Antibody designs against a Salmonella enterica toxin 33 domain

The binder, an antibody Fv, covers a helical stretch of the Bacterial toxin 33 domain-containing protein from Salmonella enterica, along with nearby loops. This surface mixes lysines and glutamates with hydrophobic side chains and glycine-rich turns.

Target: MDNGEERPSNIVKLDDDYLKNKGIDGHKLKGEFLGSKAEIKKSDIYRDKDTGQLWIFEKGGKGPGIPTGEYLDK

Starting design: VH: QVQLQQSGADLVRPGASVKLSCTASGFTVYYFYMHWVKQRPEQGLEWIGRILAVFGLLKYAPKFQDKATLTADTSSNTAYLQLSSLTSEDTAVYYCGRSGALSSWGQGTTLTVSS VL: DIVMTQSQKLMSTSVGDRVSITCKASQIDDIYVAWYQQKPGQSPKPLIYLDSIRNTGVPDRFTGSGSGTDFTLTINNVQSDDLADYFCLQLGDDTTTFGAGTKLELK

The two are predicted to dock like this:
């Protein structure tokens, strides 16, 4: 039984160029949560299409994610 | 506001075990690396280990592999450091810290191991 | 294991000076470096993470730089409030390690 938030199912991967155009440094955002350069490289930023919240998932959108508390308009 | 509140000072005998706590407010420990750091008087900082509960990740410095056990309890939003087989070398201040780069620190817990 | 060496144990400076505190990794690896300030009786205060990004509330006279194995915390226009111990930290895949510290004191 997980004690975290339910992972969103309606997500879209955001690439670094898109995030940069929206004023978000994806590298910095991932570095606030992840403990190594390798962990940052193995992950991507996704947007929950229902809430606008940015999430960090391992590449491919697998497994549990981390809700970042950052949001983008739909 | 992010806060890390550590348990109070403790005095224990050699050979015992102790469990130090670090309770978070302003965030859930489930989604953040929680680190533990040791500092003996007038000495540097020693990284003990880290836990990231959401991914089930646990890592210890080699020196602490057989000394320390890190756990996190999401329901109480508390990270724990258990130290076993205490000796005088374990007398120190122990800090918890959160996130990938220890961006927030608790106030420290003084542990004294004495006969 | 990656050893982080702060070769300067003690540095003497004057208010208004520019100082550079160095930290050298024992091998080239995929690490990030962070920097912390500590005053007696206090918890360490985070200054820099991800090599060069200042933590919230840190004055811009503190800058982090470096690449490969050589990392530097630079303090411009030193203030008396900057007199403290400074520690680097490497964050790597296997371990996370502190440097032994550099004490900054006033001449």
């Amino acid at each position: 039984m997980d004690n975290g938030e339910e992972r969103p199912s309606n997500i879209v991967k955001l690439d670094d160029d898109y995030l940069k155009n929206k004023g978000i440094d994806g590298h910095k955002l991932k570095g606030e949560f992840l403990g190594s350069k390798a962990e940052i490289k193995k992950s991507d930023i996704y947007r929950d299409k229902d809430t606008g919240q940015l999430w960090i998932f391992e590449k491919g959108g697998k497994g549990p994610g981390i809700p970042t508390g950052e949001y983008l308009d739909k | 506001q992010v806060q890390l509140q550590q348990s109070g000072a403790d005095l224990v005998r050699p050979g015992a075990s102790v469990k130090l706590s670090c309770t978070a407010s302003g965030f859930t420990v489930y989604y953040f690396y929680m680190h533990w750091v040791k500092q003996r008087p007038e000495q540097g900082l020693e990284w003990i280990g880290r836990i990231l509960a959401v991914f089930g990740l646990l890592k210890y410095a080699p020196k602490f592999q057989d000394k320390a056990t890190l756990t996190a309890d999401t329901s109480s939003n508390t990270a724990y450091l258990q130290l076993s087989s205490l000796t005088s070398e374990d007398t120190a201040v122990y800090y918890c810290g959160r996130s990938g780069a220890l961006s927030s620190w608790g106030q420290g817990t003084t542990l004294t191991v004495s006969s | 294991d990656i050893v982080m060496t702060q070769s300067q144990k003690l540095m003497s400076t004057s208010v208004g000076d520019r100082v550079s505190i160095t930290c050298k990794a024992s091998q080239i690896d995929d690490i990030y470096v962070a920097w912390y300030q500590q005053k007696p009786g206090q918890s360490p205060k985070p200054l820099i993470y991800l090599d060069s990004i200042r933590n919230t509330g840190v004055p811009d006279r503190f800058t982090g730089s470096g690449s490969g194995t050589d990392f530097t915390l630079t303090i411009n226009n030193v203030q008396s409030d900057d007199l403290a111990d400074y520690f680097c930290l490497q964050l790597g895949d296997d371990t996370t390690t502190f440097g032994a510290g550099t004490k900054l004191e006033l001449k």

All structures and outcomes here are computed, so every verdict on binding is a prediction rather than a measurement. Numbering is sequential along each chain, not an antibody scheme. Binder residues are marked heavy or light, and each design is compared with the reference, the best design so far.

The first design, light D30E in CDR-L1, leaves the calculation essentially unchanged. The aspartate rests against target K37 and forms a salt bridge with K41, while the longer glutamate pairs with both lysines. The added pairing brings no evident gain, and the starting design remains the reference.

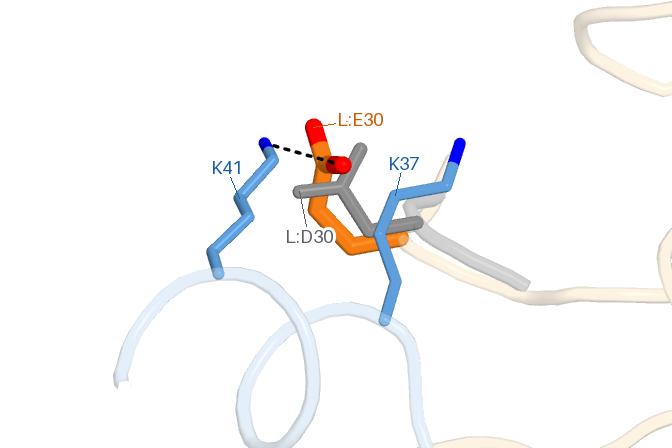
Light D30E beside target K37 and K41, with the old side chain gray, the new one orange and target residues blue. Throughout, dashed lines are the polar contacts of just the one model drawn; a bond that most other predictions lack is treated as absent in the text.

Heavy F32Y, in CDR-H1, is favored by the calculation. Both rings lie against target F33, and heavy Y30 now touches target N3. The added hydroxyl shows no hydrogen bond to the target, so the contacts leave the gain largely unexplained. This design becomes the reference.

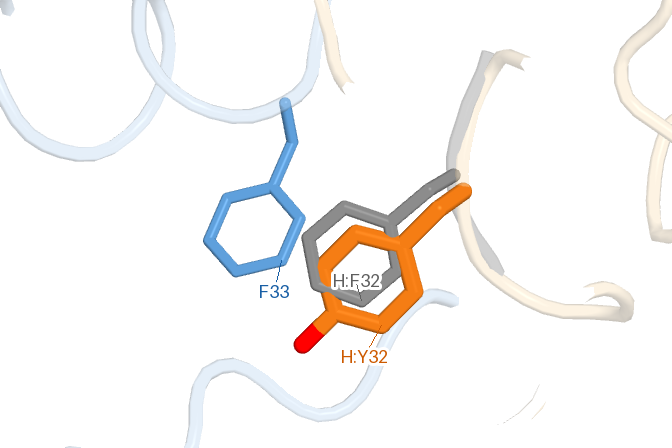
Heavy F32Y beside target F33.

Combining heavy Y32G with light D93Y, in CDR-L3, is strongly disfavored. Glycine gives up the packing on target F33, and the new tyrosine only grazes target S36 and A38, where aspartate had a hydrogen bond to S36. Heavy R50 also loses its bond to the target G35 backbone. Either mutation could be responsible, and neither is kept.

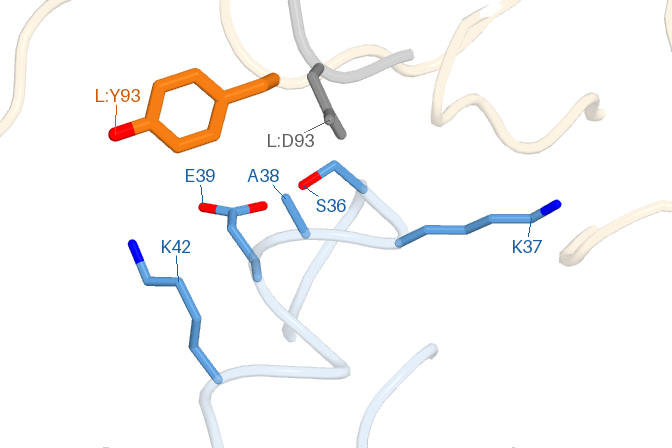
Light D93Y near target S36, K37, A38, E39 and K42.

With light Y32L, in CDR-L1, the calculation favors the new design. Tyrosine hydrogen-bonds to target H27 and lies against H27, K37 and I40, whereas leucine sits against S36 and K37. The bond to H27 thus appears dispensable, and the large ring may fit this spot poorly. The leucine joins the reference.

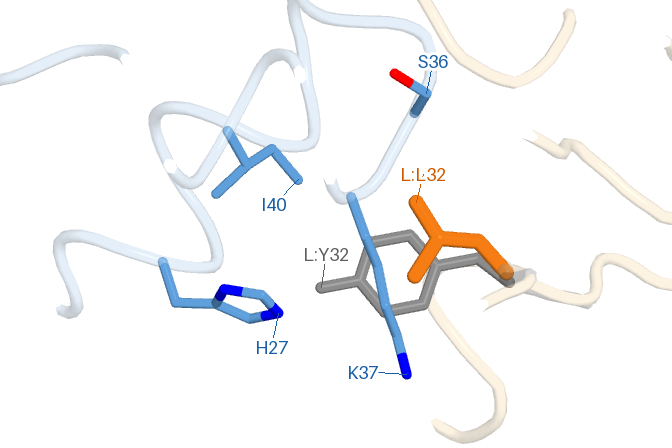
Light Y32L among target H27, S36, K37 and I40.

Heavy S99R, in CDR-H3, is disfavored. Serine only brushes target E32, while arginine forms a salt bridge with it, bonds to its backbone and presses against E32 and F33. These attractive contacts do not explain the loss, though fitting in a long, charged side chain may cost more than they return. Serine stays.

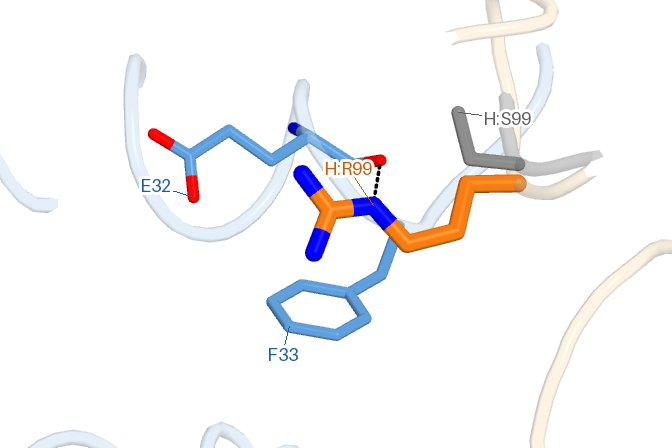
Heavy S99R near target E32 and F33.

The calculation strongly disfavors heavy Y31N, in CDR-H1. Tyrosine bonds to the backbone of target N3 and E5 and covers I66 and P67. Asparagine finds backbone bonds to E5 and G65 and still touches P67, but leaves I66. Polar contacts seem a poor substitute for the ring's hydrophobic surface, and the mutation is dropped.

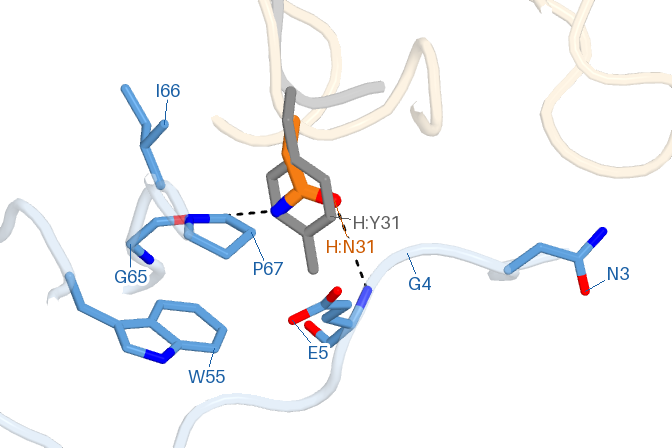
Heavy Y31N near target N3, E5, G65, I66 and P67.

Light D94Y, in CDR-L3, is neither favored nor disfavored. Neither side chain makes lasting contact with the target, which probably accounts for the indifference, although heavy Y31 loses its bond to the target E5 backbone. The reference stands.

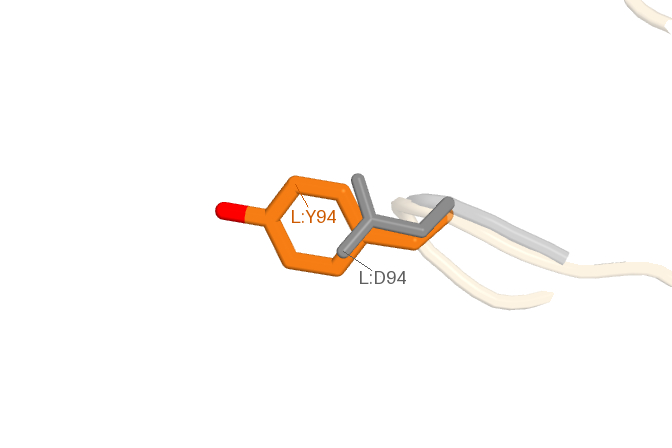
Light D94Y, with no target residue close enough to draw.

Light L32D together with the framework mutation light Y49H is favored by the calculation. Aspartate keeps leucine's contacts with target S36 and K37 and adds a hydrogen bond to the K37 backbone. Histidine gives up the tyrosine's packing and hydrogen bond with target E32.

The heavy chain's contacts change too. Heavy Y32 reaches target E32, heavy Y33 forms a backbone-to-backbone bond with target F33, and heavy R50 trades its bond to G35 for a salt bridge with E39. Heavy F55 leaves target P64, and light D30 no longer rests on K37. The credit cannot be divided between the mutations, and both enter the reference.

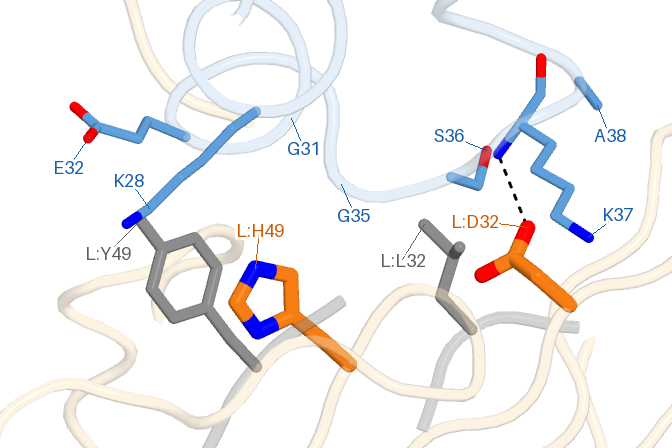
Light L32D and light Y49H near target K28, E32, S36 and K37.

Heavy Y32L paired with heavy G100Y, in CDR-H3, is heavily disfavored. Leucine keeps target F33 but loses E32. The new tyrosine lies against target G31, L34, G35 and S36, in a region glycine only skims. Meanwhile heavy R50 loses its salt bridge, heavy F55 leaves target F57, and heavy S99 loses a bond to the target F33 backbone. Crowding is plausible, but so is the loss of the heavy Y32 ring. Both mutations are discarded.

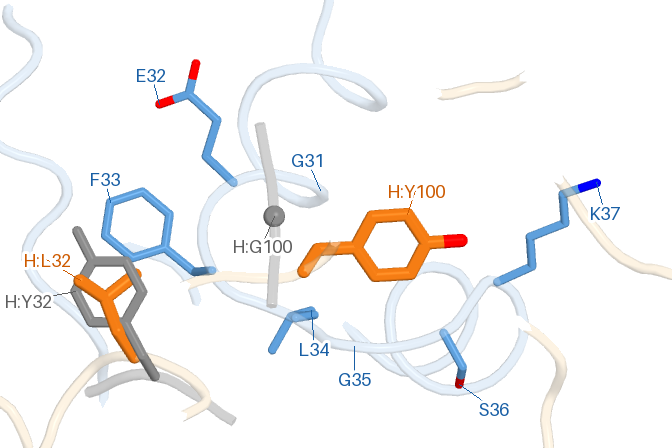
Heavy G100Y and heavy Y32L along target G31 to K37.

For heavy F55K, in CDR-H2, the result is strongly unfavorable. Phenylalanine packs against target F57, E58 and I66, while lysine offers only a salt bridge to E58. The binder shifts on the target, gaining contacts at G35 and S36 but losing the backbone bond between heavy Y33 and target F33. The ring probably anchors this side of the interface, and it is retained.

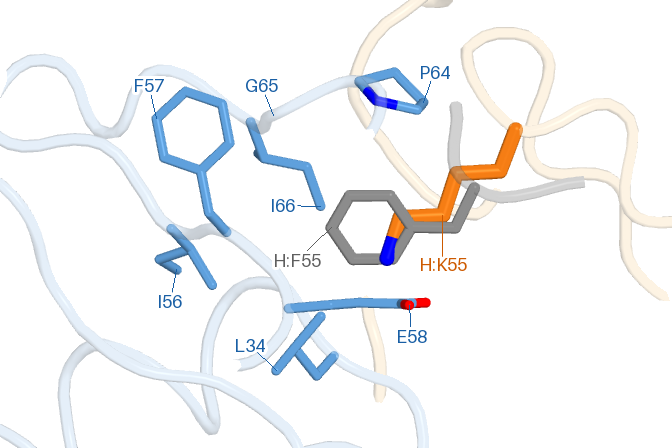
Heavy F55K near target F57, E58, P64 and I66.

Heavy Y31N, now made on the current reference, is again strongly disfavored. Here tyrosine bonds to the target E5 backbone and covers I66 and P67. With asparagine, the binder's placement is too uncertain for its contacts to be read. Tyrosine stays.

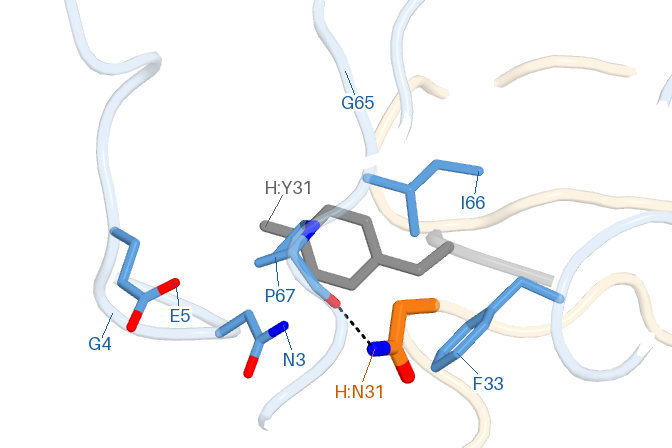
Heavy Y31N near target E5, I66 and P67.

Heavy Y32M is disfavored by a wide margin. Methionine touches target F33 but not E32, and heavy Y33 and heavy S99 both lose their bonds to the target F33 backbone. A new salt bridge between light D32 and target K37 does not compensate. Hydrophobicity alone seems insufficient here, and the rigid ring may help position its neighbors. The reference is unchanged.

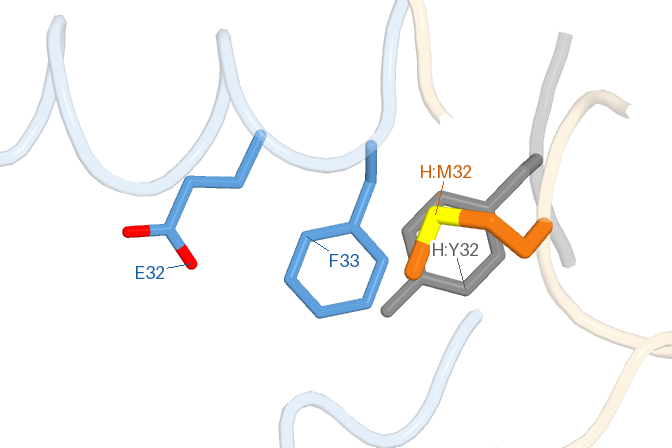
Heavy Y32M beside target E32 and F33.

The calculation weighs heavily against heavy S99K. Serine bonds to the target F33 backbone, whereas lysine only grazes E32 and G35. The backbone bonds made by heavy Y33 and light D32 also disappear. Taken with the arginine result, this suggests a site ill suited to long basic side chains, despite the nearby glutamate. Serine is kept.

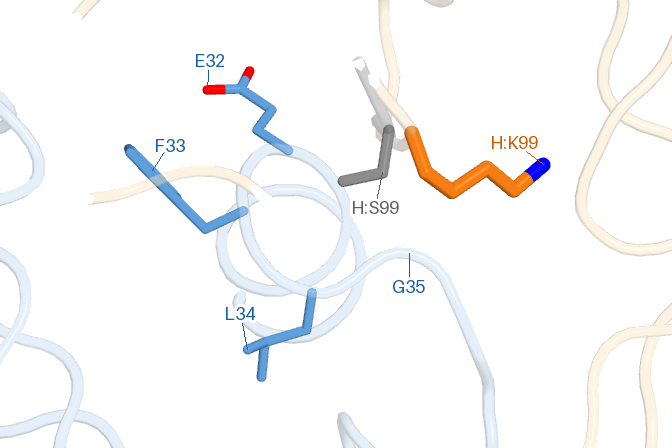
Heavy S99K near target E32, F33, L34 and G35.

Light D32Q is also strongly disfavored. The longer, neutral glutamine still touches target K37, but leaves S36 and bonds to the backbone of G35 instead of K37. The heavy Y33 backbone bond and the heavy R50 salt bridge are lost, suggesting that this position influences how both chains sit. Aspartate remains.

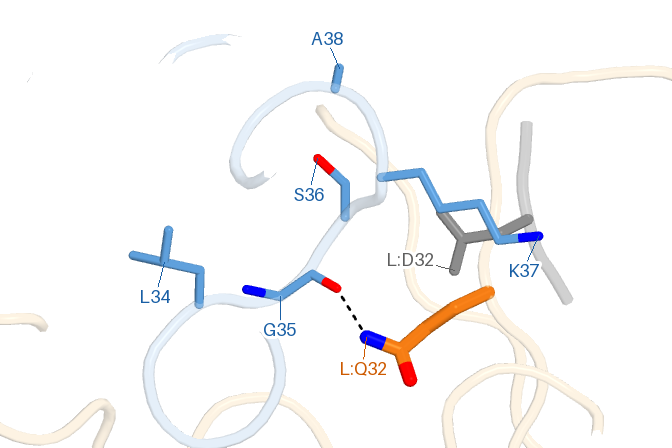
Light D32Q near target G35, S36, K37 and A38.

With light D32S, the design is sharply disfavored. Serine makes the same switch to the target G35 backbone, and heavy Y33 again loses its backbone bond. Since both a longer and a shorter neutral residue fare poorly, the aspartate's charge or bonding geometry probably matters more than size alone. The reference holds.

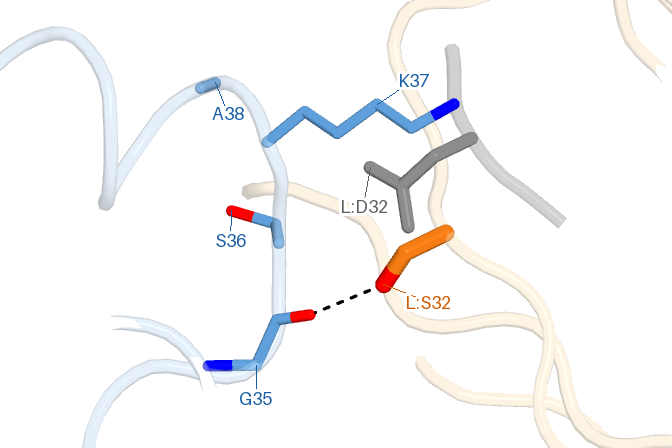
Light D32S near target G35, S36, K37 and A38.

The best design therefore carries heavy F32Y, light Y32D (by way of leucine) and light Y49H. The calculation strongly favors it over the start and models its interface with confidence.

Final design: VH: QVQLQQSGADLVRPGASVKLSCTASGFTVYYYYMHWVKQRPEQGLEWIGRILAVFGLLKYAPKFQDKATLTADTSSNTAYLQLSSLTSEDTAVYYCGRSGALSSWGQGTTLTVSS VL: DIVMTQSQKLMSTSVGDRVSITCKASQIDDIDVAWYQQKPGQSPKPLIHLDSIRNTGVPDRFTGSGSGTDFTLTINNVQSDDLADYFCLQLGDDTTTFGAGTKLELK

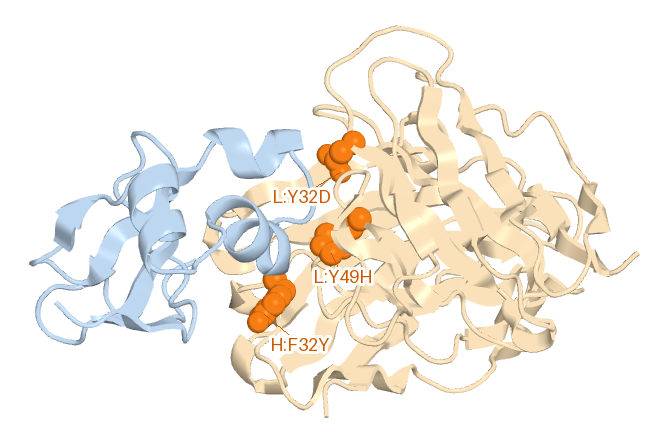
The final complex, with the target pale blue, the binder pale orange and side chains that differ from the start as orange spheres.

Against this target, the predictions favor aromatic rings at the heavy-chain contacts: heavy Y31 over target I66 and P67, heavy Y32 against E32 and F33, and heavy F55 on F57 and I66. They favor a small serine at heavy 99, bonded to the target F33 backbone, and an aspartate at light 32, bonded to the K37 backbone. Heavy Y33 and heavy R50 engage target E39 in the model, though neither is varied. Light 30 accepts either acidic residue beside target K41, and light 94 tolerates tyrosine.

The predictions argue against replacing those heavy-chain rings with polar or flexible side chains, placing long basic residues at heavy 99, or exchanging light D32 for a neutral polar residue. Added salt bridges alone are a poor guide here, and the favored arrangement combines ring packing with hydrogen bonds to the target's backbone.